# Redesigning a nanobody against a perlucin-like scallop protein

The target is a perlucin-like protein from scallops (Pectinidae); the sequence below may be only one of its domains.

Target sequence: MARNSEIIVPLKRVLSSATGCRNGWVRFENSCYFFSKDAETWAEASIMCTDLHSHLAILESTAENTFLKAEAHRFNAVGYWIDGTDLEVENVWRWTSNGDKLAFTDWGGNDPNAGTSANCLVLWRDFSYQWADEGCRRIYNFLCEMSLRQWRGRPSDRMMENSFVTKRSGNES

Starting nanobody, with both chains numbered sequentially: QVQLVESGGGLVQAGGSLRLSCAASGSTFSEYSVGWYRQAPGKQRELVAAIRSHDSTYYADSVKGRFTLSRDNAKNTVYLQMNSLKPEDTAVYYCNVYDGTEYWGQGTQVTVSS

Co-folded model of the target and the binder:
């Protein structure tokens, strides 16, 4: 593993999992996802994802959503913040990281139902991680996403100087 | 630190009613989700009903139309009115509160005899 003690794998590198994502992140297609262990407000969760060189997750397909709900069941937090809000225009939900209006949705129960008091999206355990609208100052775990290409392009993923380095991993700054 | 105390359980004949209470200390329910779960012997704990901070409610299909949640914020208490009880409703009922940390009560036994 360590770069300095072996030809095979450089060391000082940030560790990669077999999926090509950082340790502790799970892969789906070309993205890596982090299910936090800590709970935060939506805004603090967004900042923490940014500090991890990522963003709150954007869920755009049935396949992606199904995978993430299955993983959420495994980690079993009460809820996971994702990137959507209607903070700019009430009842117009958008992904904040790219500005796109929600096209795919997976609302649970009769949500969204809280009007101006619930402007942020959460994958909510009681809806089997279908989507709920919640007050953005509520405290939930959170789900970060980064593209696999963005992760692999980071300078900290550089291989050892010799040609035998095969490990890929990210380090956060 | 939130402490939760459930009460109101007991033995009741099928078709009867019970009202469960969940009283909290250390925090207020008005800002948090409160859920009622139940666990029968040898089974996994299951969600029965939940009331959210903005008062939207969820009921499991098995209890819709028979169970009703309500909240009394002045008493920091949530109630589960259980009507038309069936033997399959027999379980320990637990109150759950989430404020970034999950808190569980100790449970109250409900037994429905035929």
């Amino acid at each position: 593993m360590a770069r300095n003690s072996e030809i095979i794998v450089p060391l000082k590198r940030v560790l990669s999992s077999a999926t090509g994502c950082r340790n502790g992140w799970v892969r789906f297609e070309n993205s890596c996802y982090f299910f936090s262990k800590d709970a935060e407000t939506w805004a603090e969760a967004s900042i923490m994802c940014t500090d991890l060189h990522s963003h709150l997750a954007i869920l755009e397909s049935t396949a992606e959503n199904t995978f993430l709900k299955a993983e959420a069941h495994r980690f079993n937090a009460v809820g996971y913040w994702i990137d959507g809000t209607d903070l700019e225009v009430e009842n117009v939900w958008r992904w904040t990281s790219n500005g796109d209006k929600l096209a795919f949705t997976d609302w649970g129960g009769n949500d969204p139902n809280a009007g101006t008091s619930a402007n942020c999206l959460v994958l909510w355990r009681d809806f089997s991680y279908q989507w709920a609208d919640e007050g953005c100052r509520r405290i939930y775990n959170f789900l970060c996403e980064m593209s696999l290409r963005q992760w692999r392009g980071r300078p900290s993923d550089r291989m050892m100087e010799n040609s035998f380095v095969t490990k890929r991993s990210g380090n956060e700054s | 630190q939130v402490q939760l105390v459930e009460s109101g359980g007991g033995l009741v004949q099928a078709g009867g009613s019970l009202r469960l209470s969940c009283a909290a200390s250390g925090s207020t329910f008005s800002e948090y989700s409160v859920g009622w779960y139940r666990q029968a012997p040898g089974k996994q704990r299951e969600l029965v009903a939940a009331i959210r901070s903005h008062d939207s409610t969820y009921y499991a299909d098995s209890v819709k139309g028979r169970f009703t949640l309500s909240r009394d914020n002045a008493k920091n208490t949530v109630y589960l009115q259980m009507n038309s009880l069936k033997p399959e409703d027999t379980a320990v009922y637990y109150c759950n509160v989430y404020d970034g940390t999950e808190y569980w009560g100790q449970g109250t036994q409900v037994t429905v005899s035929s």

Nothing here was measured in a laboratory: the structures are computed, and each effect was called from how well a structure prediction model rated the interface.

## Ser33Gly and Glu102Asp

The first candidate combined Ser33Gly in CDR1 with Glu102Asp in CDR3, and its interface was predicted to be much worse than that of the starting design, the current lead. In that lead, Ser33 made only light contact with target residues Trp124, Arg138 and Tyr140. Glu102 did more, packing against target Val78 and forming a salt bridge with target Arg125. The model could not place the new side chains reliably, so there are no new contacts to compare. Aspartate keeps the negative charge but is shorter, which may have made Arg125 harder to reach. The two swaps were not separated, and the starting design remained the lead.

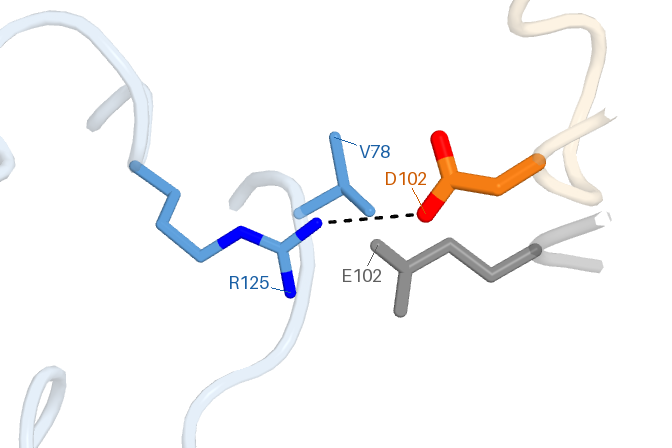
Close-up of Glu102Asp with target residues Val78 and Arg125; the old side chain is gray, the new one orange and the target's residues blue. Dashes in these pictures mark polar contacts in a single prediction; only those that persist from model to model count as bonds in the text.

## Ser53Ala and Tyr98Ser

Next came Ser53Ala in CDR2 with Tyr98Ser in CDR3, a pair the model expected to weaken the interface. Ser53 had only brushed target Arg138. Tyr98 was far more engaged: it packed on target Val78 and Tyr140, and its side chain hydrogen-bonded to the backbone of target Ile139. Again the model gave no dependable placement for the altered residues. Serine is much smaller than tyrosine and has no aromatic ring, so lost packing at position 98 is a plausible reason, though the pair was tested only together. The lead did not change.

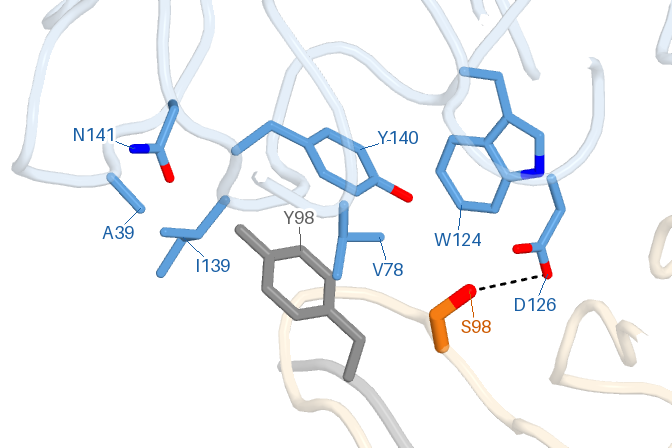
Close-up of Tyr98Ser with target residues Ala39, Val78, Trp124, Asp126, Ile139, Tyr140 and Asn141.

## Tyr32Ser and Glu102Asp

With Tyr32Ser in CDR1 and Glu102Asp in CDR3, the binder was predicted to grip the target much more loosely than the current lead did. Tyr32 had made only slight contact with target Arg138, whereas Glu102 held its salt bridge with target Arg125 and its packing on Val78. The new side chains could not be placed with confidence. The shorter acid at position 102 may once more have been poorly matched to Arg125, but Tyr32Ser was present too and could have contributed. Neither swap was kept.

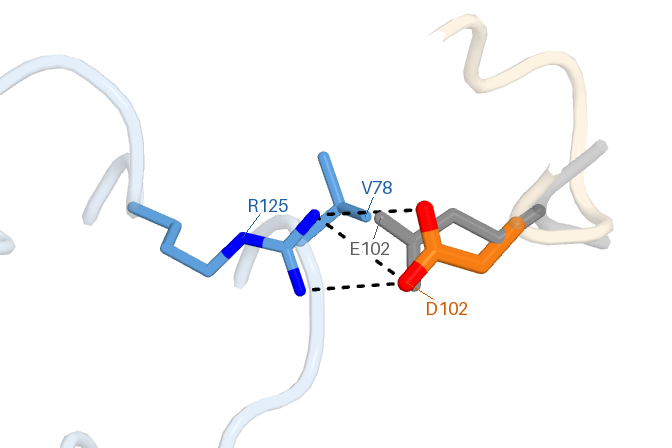
Close-up of Glu102Asp, made alongside Tyr32Ser, with target residues Val78 and Arg125.

## His54Asn and Thr57Lys

The interface of the candidate carrying His54Asn and Thr57Lys, both in CDR2, was predicted to be better than the lead's. His54 had packed on target Ala114, and Thr57 had no steady contact. In the new model, Asn54 packed on target Ala114 and Glu134 and hydrogen-bonded to Asn119 and to the backbone of Asp133. Lys57 made a hydrogen bond to target Asn113 through its own backbone. Nearby, Ser53 gained a hydrogen bond to Glu134 and packing on Arg138, while Arg52 exchanged its salt bridge with Glu134 for packing on it. A small polar amide at position 54 probably suited these polar neighbors, although the gain belongs to the pair. Both swaps were carried forward.

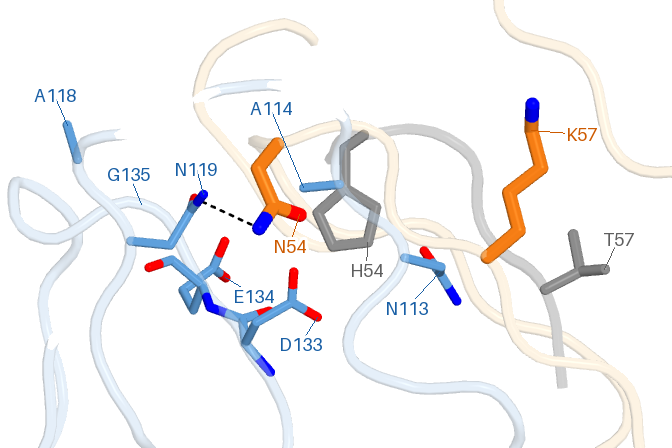
Close-up of His54Asn and Thr57Lys with target residues Asn113, Ala114, Ala118, Asn119, Asp133, Glu134 and Gly135.

## Ser53Tyr and Tyr58Asn

Two more CDR2 swaps followed, Ser53Tyr and Tyr58Asn, and the model predicted that they would strengthen the interface. Ser53 had hydrogen-bonded to target Glu134 and packed on Arg138; Tyr53 kept the bond and packed on Glu134 instead. Tyr58 had packed on target Gly109 and Phe127. Asn58 retained the contact with Phe127 and added a side-chain hydrogen bond to the backbone of Asp126. The binder also shifted on the target: Ser33 now packed on Trp124, Ala50 on Asp126 and Arg52 on Phe127, while Asn54 lost its contacts with Ala114 and Asn119. The polar bond made by Asn58 may have helped, but the shift and the paired swaps blur the cause. This candidate became the current lead.

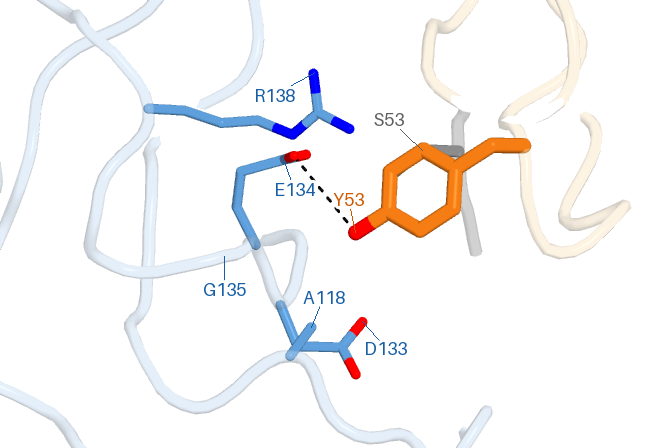
Close-up of Ser53Tyr, with the old binder laid onto the new pose, and target residues Ala118, Asp133, Glu134, Gly135 and Arg138.

## Tyr32Phe and Asp55Glu

Once Tyr32Phe in CDR1 and Asp55Glu in CDR2 were made, the binder was expected to hold the target about as tightly as the lead did. Tyr32 had packed on target Arg138, and Phe32 only grazed it. Asp55 had lightly touched target Asn110; Glu55 had no steady contact. Tyr53, itself unaltered, gained packing on target Ala114. Both swaps were conservative, one keeping the aromatic ring and the other the negative charge, which may be why little changed. With no predicted advantage, they were not adopted.

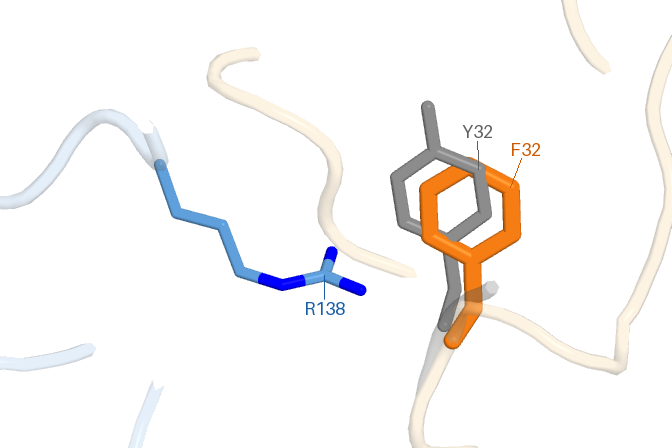
Close-up of Tyr32Phe with target residue Arg138.

## Ser33Tyr and Lys57Tyr

For Ser33Tyr in CDR1 with Lys57Tyr in CDR2, the predicted interface was worse than the lead's. Ser33 had packed on target Trp124. Tyr33 kept that contact and even added a hydrogen bond to Asp126. Lys57 had only light contacts with target Gly109, Asn110 and Phe127, and Tyr57 had no steady ones. The binder moved, however, and packing was lost elsewhere: Tyr37 and Ala50 on Asp126, and Arg52 on Phe127. The added bulk of tyrosine may have forced that shift, though the model does not show which swap was responsible. The lead stood.

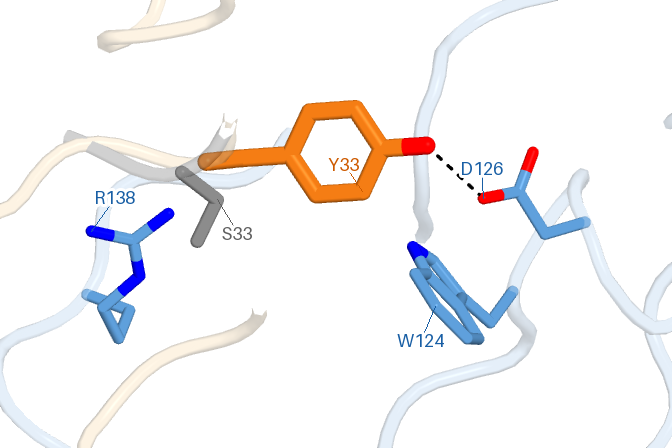
Close-up of Ser33Tyr, with the old binder laid onto the new pose, and target residues Trp124, Asp126 and Arg138.

## Asp55Gly and Asn58Tyr

The model predicted a much weaker interface for Asp55Gly with Asn58Tyr, both in CDR2. Asp55 had made slight contact with target Asn110, and Gly55 had none that held. At position 58, tyrosine still packed on target Phe127 but lacked asparagine's hydrogen bond to the backbone of Asp126. Ser56 also lost its hydrogen bond to the backbone of Asn110. The missing polar contacts may account for part of the drop, but the pair leaves the share of each swap unknown. The lead kept Asp55 and Asn58.

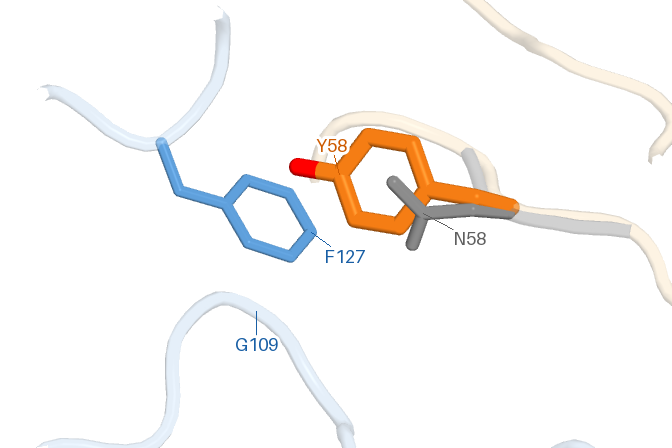
Close-up of Asn58Tyr, with the old binder laid onto the new pose, and target residues Gly109 and Phe127.

## Ala50Ser and Arg52Leu

Carrying Ala50Ser and Arg52Leu in CDR2, the binder was predicted to hold the target far more loosely than the lead. Ala50 had packed on target Asp126, and Ser50 packed on both Trp124 and Asp126. Arg52 had formed salt bridges with target Asp133 and Glu134, hydrogen-bonded to the backbone of Asp133 and packed on Phe127. Leu52 could only pack, on Trp124 and Phe127. Replacing a positive charge that faced two acidic residues with a neutral side chain is the likeliest reason, although Ala50Ser was not tested apart from it. Neither swap was carried forward.

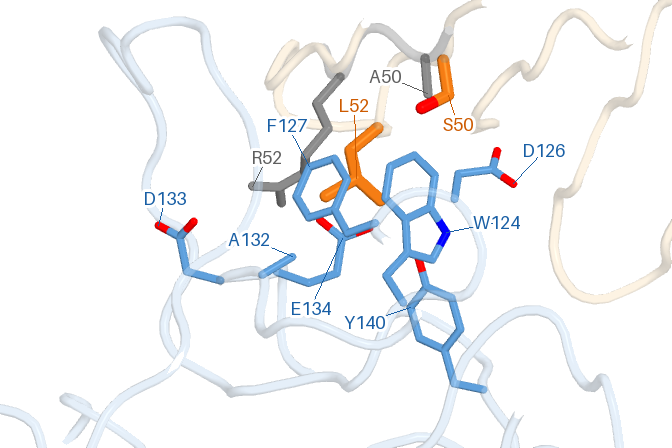
Close-up of Arg52Leu and Ala50Ser with target residues Trp124, Asp126, Phe127, Ala132, Asp133, Glu134 and Tyr140.

## Tyr53Gln and Lys57Ser

The candidate with Tyr53Gln and Lys57Ser, again in CDR2, was predicted to have an interface equal to that of the current lead. Tyr53 had hydrogen-bonded to target Glu134 and packed on it; Gln53 kept the bond without the packing. Lys57 had lightly touched target Gly109, Asn110 and Phe127, and Ser57 lightly touched only Phe127. Glutamine's ability to preserve the polar contact may explain why so little was lost. The lead retained Tyr53 and Lys57.

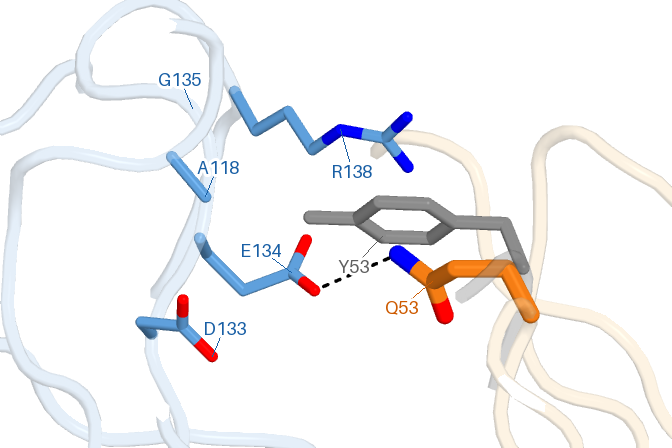
Close-up of Tyr53Gln with target residues Ala118, Asp133, Glu134, Gly135 and Arg138.

## Arg52Asp and Asn58Tyr

Arg52Asp with Asn58Tyr was predicted to weaken the interface severely. In the lead, Arg52 was bound to target Asp133 and Glu134 by salt bridges, and Asn58 hydrogen-bonded to the backbone of target Asp126 while packing on Phe127. The model found no reliable placement for either replacement. Aspartate reverses the charge at position 52, and repulsion from the target's acidic residues is a reasonable inference. Asn58Tyr may have added to the loss. The lead was unchanged.

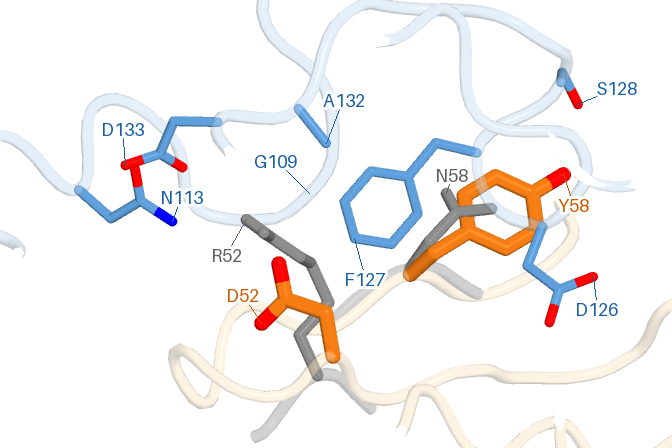
Close-up of Arg52Asp and Asn58Tyr, with the variant laid onto the earlier design's pose, and target residues Gly109, Asn113, Asp126, Phe127, Ser128, Ala132 and Asp133.

## Tyr32Gln and Ser56Lys

After Tyr32Gln in CDR1 and Ser56Lys in CDR2, the binder was expected to grip the target much less tightly than the lead. Tyr32 had packed on target Arg138, and Gln32 made no steady contact. Ser56 had hydrogen-bonded to the backbone of target Asn110; Lys56 instead packed on Asp111 and formed a salt bridge with it. That new charge pairing looks favorable on paper, so the contacts do not explain the size of the predicted loss. Both swaps were left out.

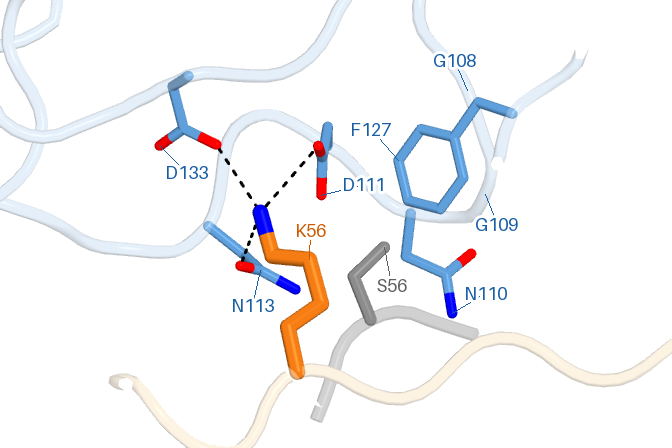
Close-up of Ser56Lys with target residues Gly108, Gly109, Asn110, Asp111, Asn113, Phe127 and Asp133.

## Tyr53Trp and Asn54Ser

The predicted interface for Tyr53Trp with Asn54Ser, neighbors in CDR2, was better than the lead's. Tyr53 had packed on target Glu134 and hydrogen-bonded to it. Trp53 kept the hydrogen bond and packed on target Ala114, Ser117 and Ala118. Asn54 had made only slight contacts with target Asn113, Thr116 and Asp133, whereas Ser54 packed on Ala114 and hydrogen-bonded to Asn113 through both its side chain and its backbone. Tryptophan's larger aromatic surface probably suited the small residues around it, but the improvement cannot be divided between the swaps. Both entered the current lead.

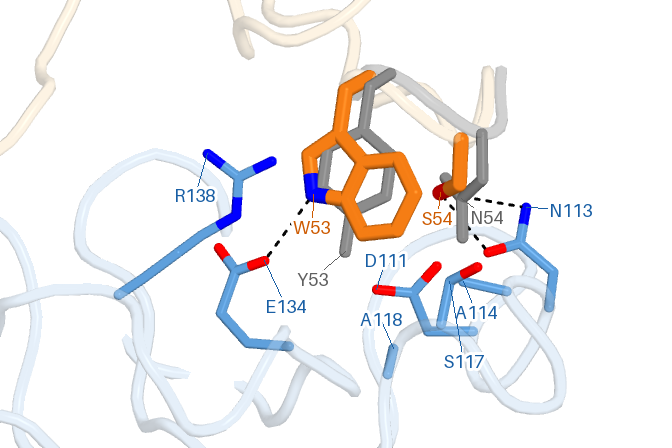
Close-up of Tyr53Trp and Asn54Ser with target residues Asp111, Asn113, Ala114, Ser117, Ala118, Glu134 and Arg138.

## Trp53Asp and Asn58Val

The model judged that Trp53Asp with Asn58Val would greatly weaken the interface. Trp53's packing on target Ala114, Ser117 and Ala118 disappeared, as did its hydrogen bond to Glu134. Asp53 formed a salt bridge with target Arg138 but also sat close to the like-charged Glu134. Val58 packed on target Trp124 and Phe127 without Asn58's bond to the backbone of Asp126. Packing by Ser33, Tyr37 and Arg52 was lost as well. Exchanging a large aromatic for a small acid near Glu134 was probably costly, with an unknown share due to Asn58Val. The lead kept Trp53 and Asn58.

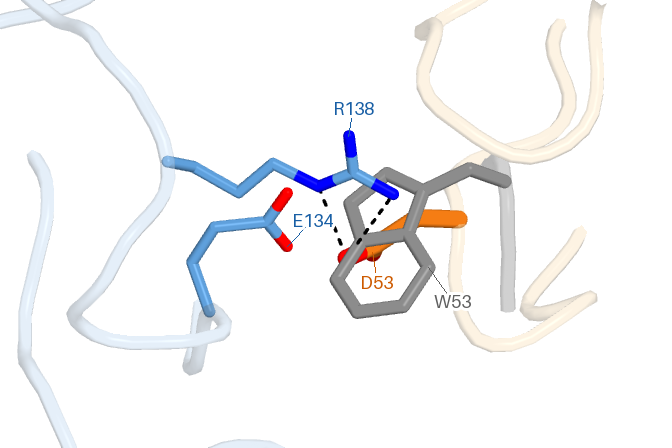
Close-up of Trp53Asp, with the old binder laid onto the new pose, and target residues Glu134 and Arg138.

## Trp53Ser and Asn58Leu

Trp53Ser and Asn58Leu together were predicted to leave the binder holding the target far more loosely than the lead. Ser53 only skimmed target Arg138, in place of the packing and hydrogen bond made by Trp53. Leu58 still packed on target Phe127 but, being nonpolar, could not replace Asn58's side-chain hydrogen bond to Asp126. Lys57 gained a backbone hydrogen bond to target Asn110, while Arg52 lost its salt bridge with Asp133. Lost aromatic surface and lost polar contact are both plausible causes, and the pair does not separate them. Neither swap was retained.

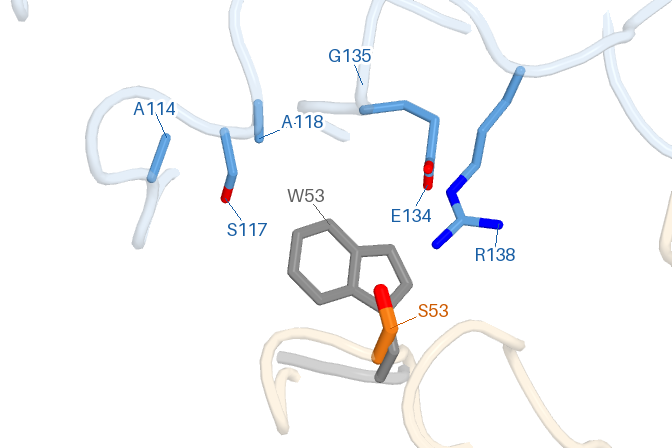
Close-up of Trp53Ser with target residues Ala114, Ser117, Ala118, Glu134, Gly135 and Arg138.

## The final design

The best design was therefore the lead from Tyr53Trp and Asn54Ser. It differs from the start by Ser53Trp, His54Ser, Thr57Lys and Tyr58Asn, and its interface was predicted to be far better.

Final nanobody: QVQLVESGGGLVQAGGSLRLSCAASGSTFSEYSVGWYRQAPGKQRELVAAIRWSDSKNYADSVKGRFTLSRDNAKNTVYLQMNSLKPEDTAVYYCNVYDGTEYWGQGTQVTVSS

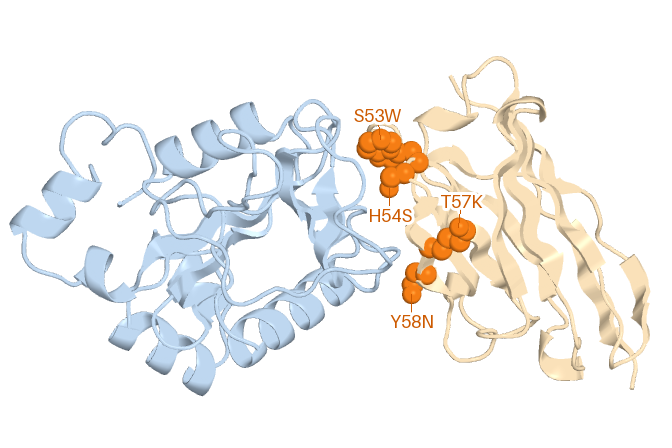
The whole final complex, with the target in pale blue, the binder in pale orange and the side chains that differ from the start shown as orange spheres.

## What this target wants from a binder

The predictions favor a CDR2 that meets the target's acidic and polar surface with matching chemistry. Every candidate carried two swaps, so these lessons are inferences rather than isolated effects.

Position 52 appears to need arginine, which faces target Asp111, Asp133 and Glu134; the neutral and acidic replacements both came with large predicted losses. Position 53 favors a large aromatic, with tryptophan packing on Ala114, Ser117 and Ala118. Glutamine was predicted to match tyrosine there, but aspartate and serine in place of tryptophan accompanied steep drops. Position 54 suits a small polar residue, with serine in the best design. At position 58, asparagine is favored for its bond to the backbone of Asp126; tyrosine, valine and leucine all lacked that bond wherever the model placed them confidently.

Outside CDR2, Tyr98 offers an aromatic ring to Val78 and Tyr140, and Glu102 pairs with Arg125. Shortening that acid coincided with a large predicted loss both times. Tyr32 tolerated phenylalanine, while Ser33 is better left small. Lysine at position 57 seems less critical, since serine was predicted to do about as well alongside Tyr53Gln.

The predictions advise against negative charge near Asp133 and Glu134, purely greasy side chains at position 58, and extra bulk at position 33. They also caution against trusting a single attractive contact: Ser56Lys gained a salt bridge in a candidate that was still predicted to be much worse.